The target was a regulatory protein of the ArsR family from Thermoleophilum album.

Target sequence: MSFSTEVRAVFLHGLADPSRLALVEQLADGSRRVSDLVDATGLTQSNVSRHLSCLWDCGLVERERHGREIHYRLVDGLDAVLSAVDSVLERTADRIMACPRYGALAARREAA

Starting antibody Fv, with each chain numbered sequentially: VH: EVQLEQSGAELMKPGASVKISCKATGYTSTFYDVEWIKQRPGHSLEWIGEIFLWDGDTYYNEKVKGKVTFTADASSNTAYMQLSSLTSEDSAVYYCARNYGKDQYWGQGTTLTVSS VL: DIELTQSPATLSVTPGDSVSLSCRASQSVDDALHWYQQKSHESPRLLIKYVDTRLSGIPSRFSGSGSGTDFTLSINSVETEDFGVYFCQQGKDPPPTFGGGTKLDIK

Folding the sequences together gives this model.
Amino acid sequence: MSFSTEVRAVFLHGLADPSRLALVEQLADGSRRVSDLVDATGLTQSNVSRHLSCLWDCGLVERERHGREIHYRLVDGLDAVLSAVDSVLERTADRIMACPRYGALAARREAA
Amino acid sequence: EVQLEQSGAELMKPGASVKISCKATGYTSTFYDVEWIKQRPGHSLEWIGEIFLWDGDTYYNEKVKGKVTFTADASSNTAYMQLSSLTSEDSAVYYCARNYGKDQYWGQGTTLTVSS
Amino acid sequence: DIELTQSPATLSVTPGDSVSLSCRASQSVDDALHWYQQKSHESPRLLIKYVDTRLSGIPSRFSGSGSGTDFTLSINSVETEDFGVYFCQQGKDPPPTFGGGTKLDIK
Repeated sequence: MSFSTEVRAVFLHGLADPSRLALVEQLADGSRRVSDLVDATGLTQSNVSRHLSCLWDCGLVERERHGREIHYRLVDGLDAVLSAVDSVLERTADRIMACPRYGALAARREAA
Repeated sequence: EVQLEQSGAELMKPGASVKISCKATGYTSTFYDVEWIKQRPGHSLEWIGEIFLWDGDTYYNEKVKGKVTFTADASSNTAYMQLSSLTSEDSAVYYCARNYGKDQYWGQGTTLTVSS
Repeated sequence: DIELTQSPATLSVTPGDSVSLSCRASQSVDDALHWYQQKSHESPRLLIKYVDTRLSGIPSRFSGSGSGTDFTLSINSVETEDFGVYFCQQGKDPPPTFGGGTKLDIK
């Protein structure tokens, strides 16, 4: 069964946020606490918590309380999405970064 | 080693606007948040908000909406805070800060004095 | 906003004394409670994050404890370099908020 273009676009749009994607990447290596994610990313605790809530609301992370701590992990399959992206980037990364429409300068303009 | 250097002290009149800068050196990535903190003489610290330097995404304390605007220049690794419609209540030292690894770095502070 | 109440406001001690500084939150902040030191004419410095985790270079005479609403910063054998103001800060609920501070003075 294939999903609609709309569902795929919404999914990919959600992962395109740089702060949120950085958190997904950190969680690909295993379960993490908010403090571990702050240490690893240079984001603030409030920024990390905001994006983790977004991921949790969309069912992209799971959480489990261990005493006073909450641990987050990726839902099954999301790490494989990152691997698939890397497979494409092996051939395309230089051109993507230099692209006048989607490269680093365009990304900064679009987000502003 | 990361260092945050803020712009110098400002003496301003009520009703004016001012822009304070915070430049990171010793690190070339812009993939981090900068926080801004206010300290009035004899008062505690007040969190103003934050900006993600890479794309300029911002989040403000509700209490400062309309007063404060954050911007960033990713090419120079510099964050800016603009305060508008200045009053004597804006007189304070303003700090920027960021996390790096397990540690936190602070700018030296920028003193703003607003007087008639 | 979560209010943090620090006590005492001022604490006068002789170097070598051991002290405890209190921070109480208006509601639970879980373990998202942090301690800062600010010496005269300096920027604040994060000493301890998440109740009890010391940052790099912070001497072991500093320790933190507590949970929920009641937190303590302990300094065993105060040194002359420790005098200044200590703030607690919560990071559980936006906006982050700070306590009013405890001034540690030489007696």

All structures and binding effects described here were computed, and none were observed in an experiment.

The first design carried L:Y50N, in CDR-L2 (L: marks the antibody's light chain and H: its heavy chain, while target residues have no prefix). L:Tyr50 had rested against the target's Ser35 and Gln45 and made a hydrogen bond to Gln45. Predicted binding was about the same, and the starting sequence remained the working design.

The asparagine only grazed those residues. L:Gly91 also lost its backbone hydrogen bond to Gln45, while L:Pro96 picked up a contact with Ser46. Since so much could change at no net cost, the tyrosine was probably contributing less than its contacts suggested.

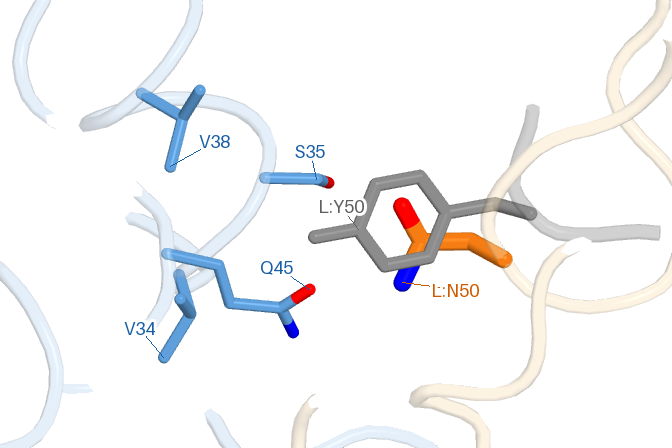
L:Y50N beside the target's Val34, Ser35, Val38 and Gln45, with the old side chain in gray, the new one in orange and target residues in blue. Here and below, any dashes link polar atoms that lie close in one sampled model; the description keeps to bonds found in a majority of the models.

Next came H:W54I in CDR-H2, where the tryptophan had lain against Pro18. By the model, this design was much less likely to bind, and it was set aside. It gave no reliable pose, so there were no new contacts to examine. Isoleucine branches right next to the backbone, and one possibility is that this shape sat badly in the loop.

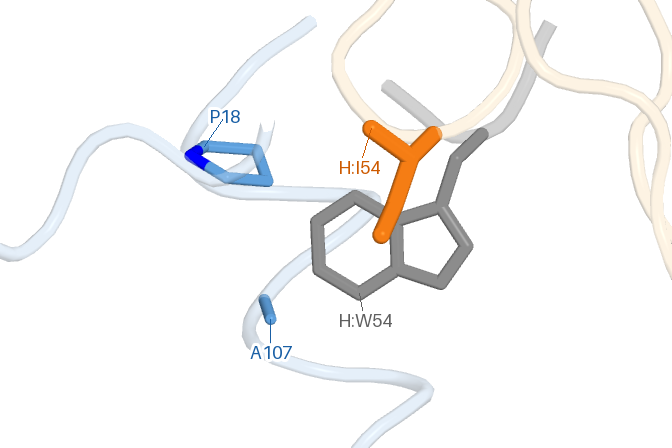
H:W54I, overlaid on the working design's pose, near the target's Pro18 and Ala107.

In CDR-H1, H:F31I replaced a phenylalanine that had covered Pro18 and Ala22. The model judged the result less likely to bind, and the phenylalanine stayed. Again the complex could not be placed with confidence. Aromatic rings stack well on proline, and a shorter, branched side chain may have been unable to span the same nonpolar patch.

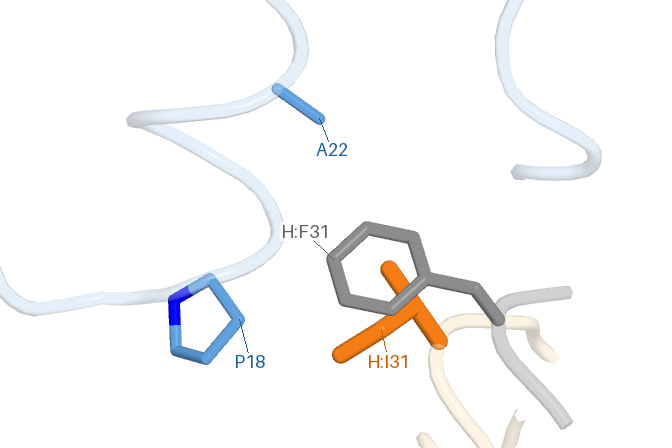
H:F31I with the target's Pro18 and Ala22.

The following design combined L:A32L in CDR-L1 with L:Y50F. L:Ala32 had only brushed Gln45, while L:Tyr50 had its contact with Ser35 and its packing and hydrogen bond with Gln45. Predicted affinity was higher, and the pair became part of the working design.

L:Leu32 now packed against Val34 and Gln45. L:Phe50 gave up the hydrogen bond but stayed on Ser35 and Gln45, and it too reached Val34. Burying that valine between two nonpolar side chains was a plausible source of the gain, although this design alone could not divide the credit between the mutations.

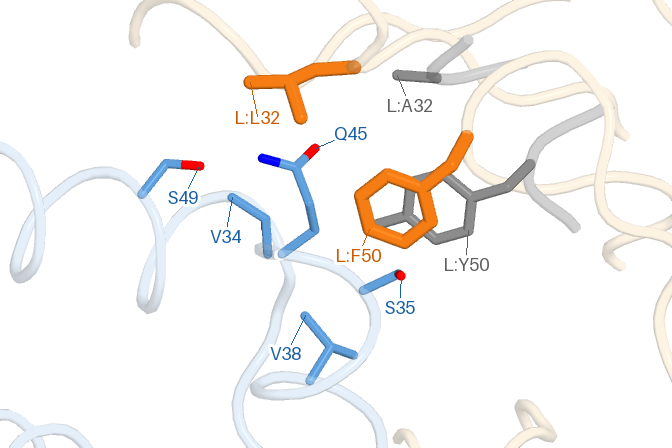
L:A32L and L:Y50F among the target's Val34, Ser35, Val38, Gln45 and Ser49.

L:F50W then enlarged the ring that sat on Val34, Ser35 and Gln45. Predicted binding was weaker, so L:Phe50 was retained.

The tryptophan touched the same residues, but neighboring L:Leu32 lost its hold on Val34. New contacts elsewhere, a hydrogen bond from H:Asp33 to Thr44 and packing of H:Trp54 on Arg108, did not make up the difference. The bigger ring may have crowded a spot that the leucine and phenylalanine had shared comfortably.

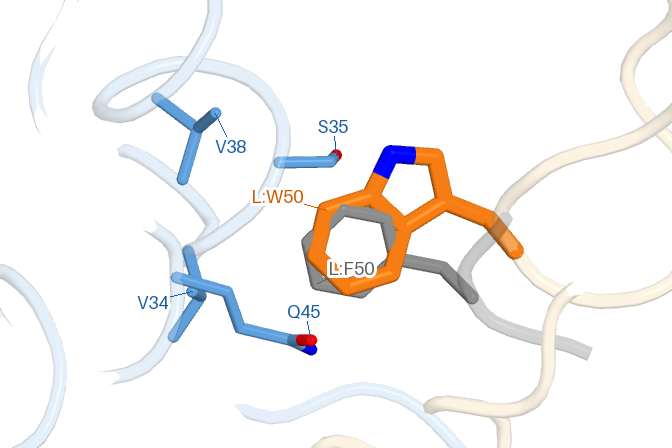
L:F50W against the target's Val34, Ser35, Val38 and Gln45.

With L:L32V, the leucine touching Val34 and Gln45 was shortened by one carbon. This design had lower predicted affinity and was dropped. The valine still met Gln45 but fell short of Val34, which suggested that being hydrophobic was not enough here: the side chain also needed leucine's reach.

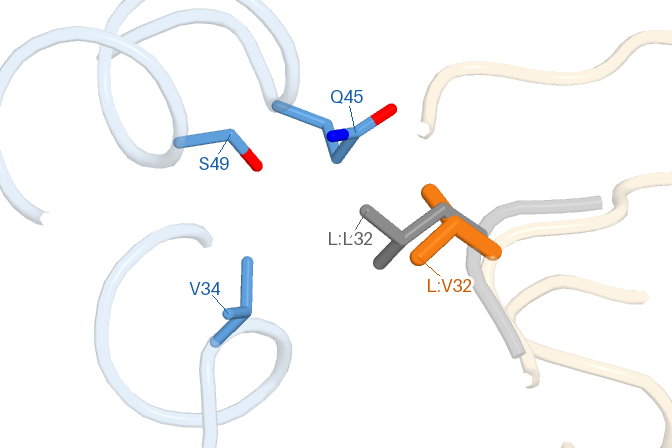
L:L32V near the target's Val34, Gln45 and Ser49.

At the same position, L:L32K put a lysine in place of the leucine on Val34 and Gln45. The model rated it far less likely to bind, and the leucine was kept. No dependable pose emerged. Lysine has ample length, but it ends in a positive charge, which would probably be costly to bury beside a valine with no acidic partner at hand.

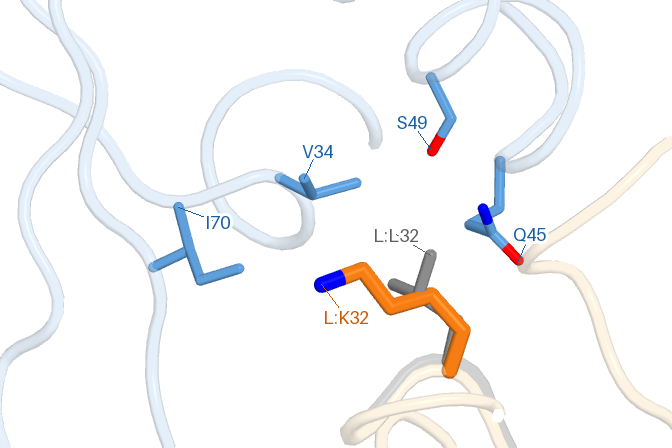
L:L32K, overlaid on the working design's pose, with the target's Val34, Gln45, Ser49 and Ile70.

Another design changed both chains, pairing H:N99F in CDR-H3 with L:F50N. H:Asn99 had touched Gly42 and made a hydrogen bond to the backbone of Leu43, and L:Phe50 had covered Val34, Ser35 and Gln45. Together the mutations made binding much less likely, by the model, and neither was adopted.

With no trustworthy pose, the blame could not be assigned. A phenylalanine side chain cannot replace the asparagine's hydrogen bond and may have been too bulky, while an asparagine in CDR-L2 would offer Val34 little nonpolar surface. Either or both could have mattered.

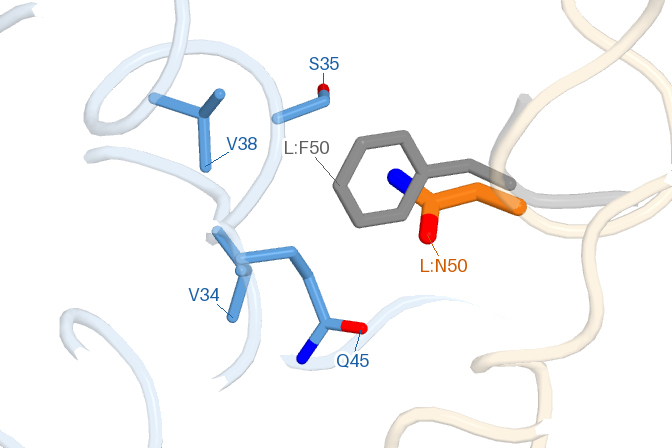
L:F50N, overlaid on the working design's pose, with the target's Val34, Ser35, Val38 and Gln45.

H:Y32F removed the hydroxyl from a CDR-H1 tyrosine that leaned on Gly42. Predicted affinity was essentially unchanged, and the working design kept its tyrosine. The phenylalanine met Gly42 just as before, so the hydroxyl seemed to add little at this spot.

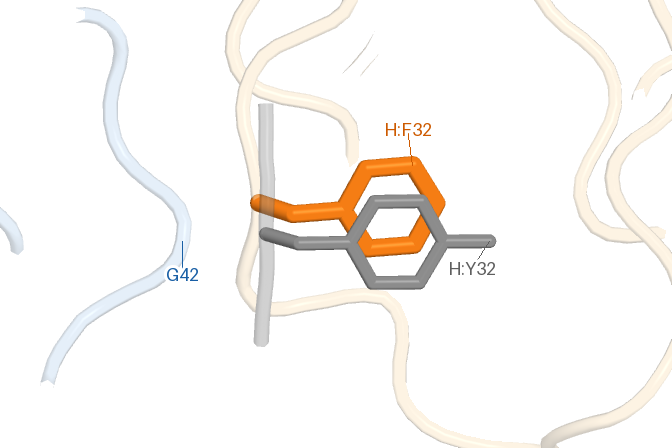
H:Y32F next to the target's Gly42.

The next design joined H:G101A in CDR-H3 to L:L32K. H:Gly101 had made only glancing contact with Val38 and Asp39, whereas L:Leu32 was seated on Val34 and Gln45. This combination was far less likely to bind, by the model, and was discarded.

It yielded no convincing complex. The lysine had already done similar damage on its own, so the design showed only that the alanine did not rescue it. The effect of H:G101A alone remained unknown.

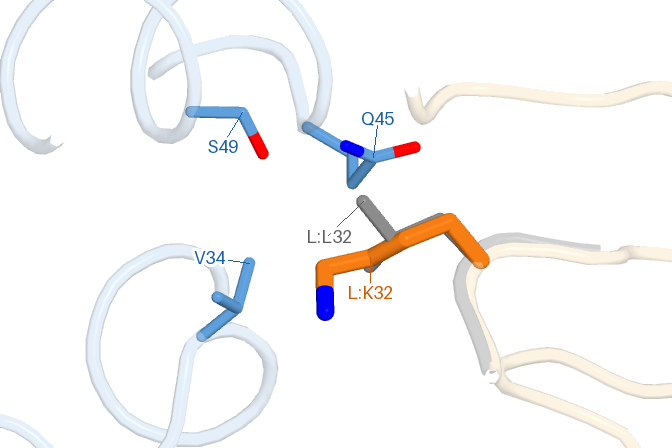
L:L32K, overlaid on the working design's pose, beside the target's Val34, Gln45 and Ser49.

In CDR-L3, L:G91V added a side chain to a glycine whose backbone made a hydrogen bond to Gln45. The modelled likelihood of binding fell sharply, so the glycine stayed.

The model found no pose it could be sure of. Losing the hydrogen bond was probably not the whole story, because the first design had lost it without penalty. More likely, valine took up room that Gln45 needed or forced the loop into a different shape.

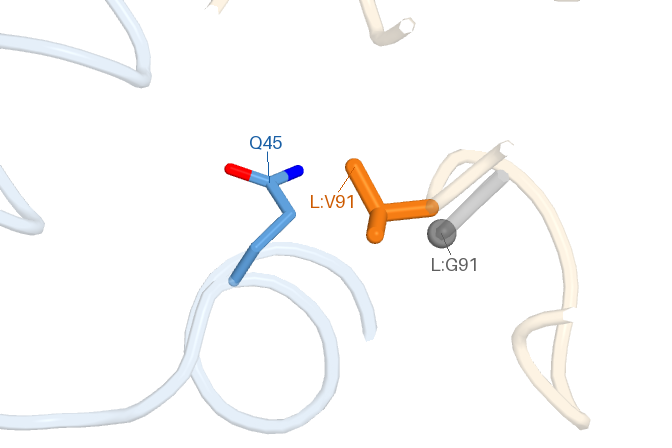
L:G91V with the target's Gln45.

H:W54G removed the tryptophan side chain altogether. In the working design, it touched Pro18 as well as Leu105 and Arg109 near the target's C-terminus. Predicted binding was stronger, and the mutation was carried forward.

The glycine made no lasting contact with the target, but H:Phe31 gained one with Leu43. The tryptophan's packing was thus dispensable, and its loss could hardly explain the earlier isoleucine result. Both outcomes fit the idea that loop shape mattered here: glycine can adopt backbone angles that are awkward for other residues, especially for isoleucine, and may have let the neighboring loops settle closer.

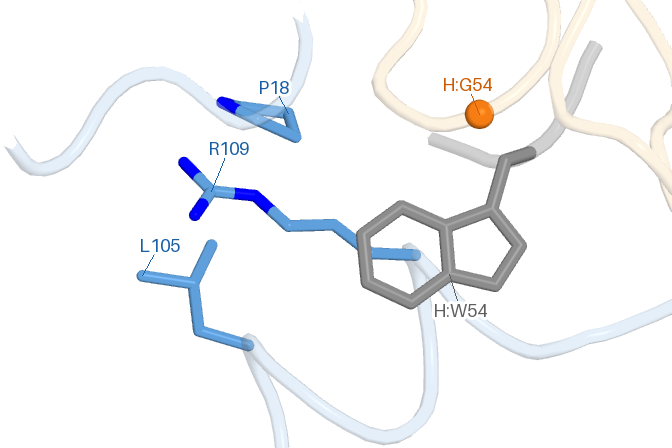
H:W54G with the target's Pro18, Leu105 and Arg109.

L:F50Y restored the original hydroxyl to a ring that by now contacted Val34, Ser35, Val38 and Gln45. Predicted affinity was lower, and the phenylalanine remained in the working design.

The tyrosine kept Ser35 and Gln45 but lost both valines, and it did not recover its old hydrogen bond. L:Leu32 also slipped off Val34. This single reversion supported a role for L:Y50F in the earlier paired gain, probably because a polar hydroxyl kept the ring from nestling against the valines.

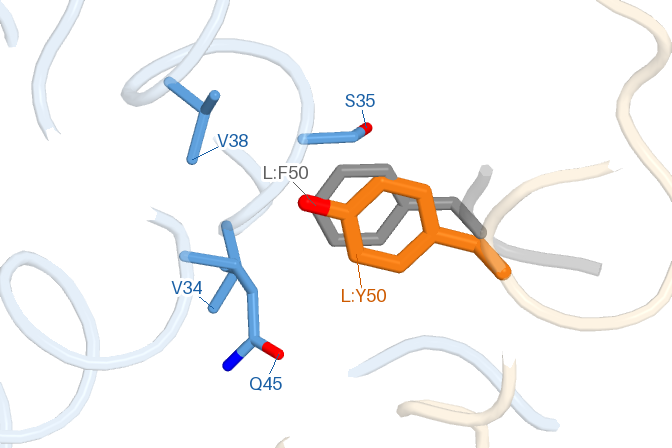
L:F50Y among the target's Val34, Ser35, Val38 and Gln45.

Back in CDR-H3, H:K102L exchanged a lysine lying against Asp39 for a leucine. By the model, the design was much less likely to bind, and it went no further. There was no secure pose to inspect. Although the lysine had not formed a defined salt bridge, its positive charge probably suited the acidic Asp39 better than a purely nonpolar side chain did.

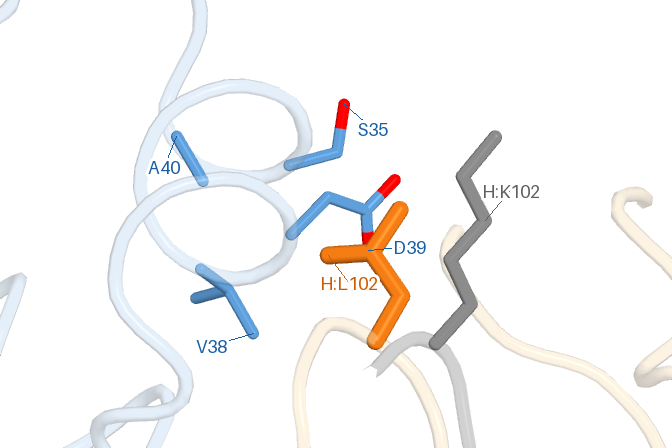
H:K102L, overlaid on the working design's pose, near the target's Ser35, Val38, Asp39 and Ala40.

L:L33F altered a CDR-L1 leucine that had no consistent contact with the target. Predicted binding came out stronger, and L:Phe33 joined the working design.

The phenylalanine made no consistent contact either. However, L:Asp31 gained a backbone-to-backbone hydrogen bond with Arg68, while L:Lys92 came close to the similarly charged Arg65. The effect was presumably indirect, with the larger side chain repositioning CDR-L1 so that the new hydrogen bond outweighed any repulsion.

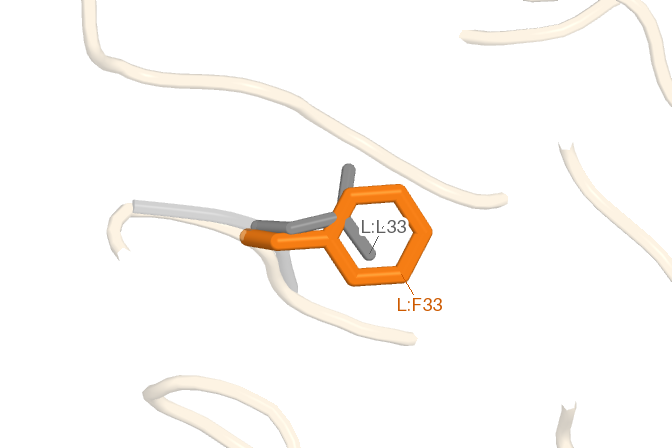
L:L33F, with no target residue near enough to be drawn.

L:F50Y was then tried in this new background, where the phenylalanine still lay on Val34, Ser35, Val38 and Gln45. Predicted binding was weaker, and the mutation was rejected.

Once more the tyrosine touched only Ser35 and Gln45. Elsewhere, H:Asp33 lost a hydrogen bond to Thr44, H:Phe52 left Pro18 and L:Ser67 left Arg68, while H:Asp33, H:Glu50 and L:Pro96 gained packing on Leu43, Thr44 and Ser46, respectively. What the two reversions shared was the ring's loss of Val34 and Val38, making that the likeliest cause.

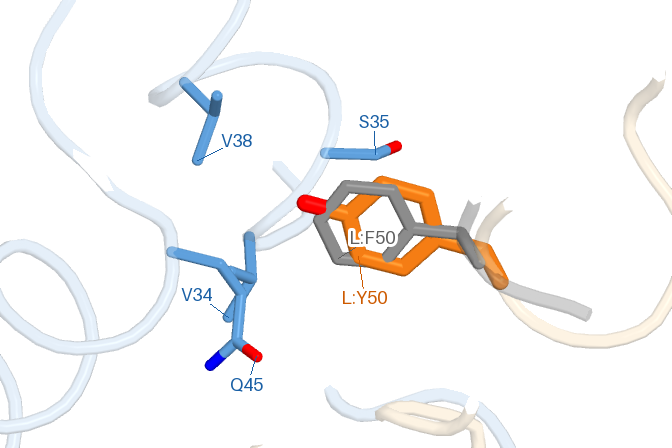
L:F50Y in the L:Phe33 background, with the target's Val34, Ser35, Val38 and Gln45.

The best design overall carried H:W54G, L:A32L, L:L33F and L:Y50F. Its predicted binding was much stronger than that of the starting antibody, and its interface was modelled with confidence.

Final sequence: VH: EVQLEQSGAELMKPGASVKISCKATGYTSTFYDVEWIKQRPGHSLEWIGEIFLGDGDTYYNEKVKGKVTFTADASSNTAYMQLSSLTSEDSAVYYCARNYGKDQYWGQGTTLTVSS VL: DIELTQSPATLSVTPGDSVSLSCRASQSVDDLFHWYQQKSHESPRLLIKFVDTRLSGIPSRFSGSGSGTDFTLSINSVETEDFGVYFCQQGKDPPPTFGGGTKLDIK

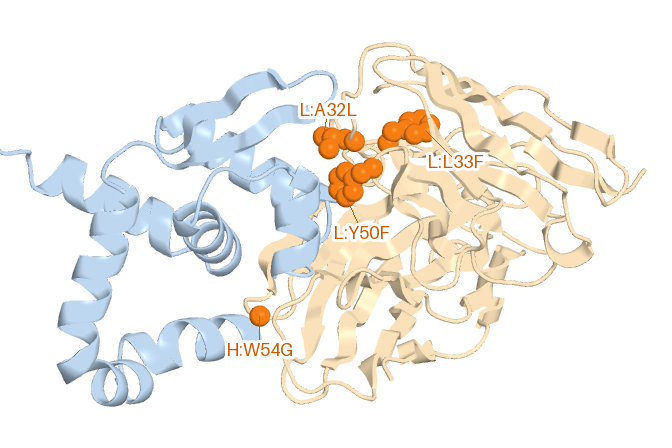
The whole final complex, with the target in pale blue, the antibody in pale orange and the side chains that differ from the start as orange spheres.

Taken together, the predictions favored well-fitted nonpolar side chains on the target's Val34 and Val38: leucine at L:32 and phenylalanine at L:50. Valine or lysine at L:32, and tyrosine or tryptophan at L:50, all fared worse. They also favored an aromatic ring at H:31 over Pro18 and Ala22, and lysine at H:102 beside Asp39. Away from direct side-chain contacts, the preferences were glycine at H:54 and L:91, where branched replacements were very costly, and phenylalanine at L:33.

A polar network completed the modelled interface. H:Asp33 and H:Glu50 made hydrogen bonds around Thr44, Ser46 and Asn47, H:Asn99 bonded to the Leu43 backbone, and L:His34 to Gln45. Salt bridges joined H:Glu50 to Arg50, L:Lys49 to Asp39, L:Asp30 to Arg65 and L:Asp52 to Arg68, though none of these positions was tested alone. The predictions favored keeping that arrangement while avoiding charge, hydroxyls or excess bulk against the valines, and branched side chains where the loops appeared to need room.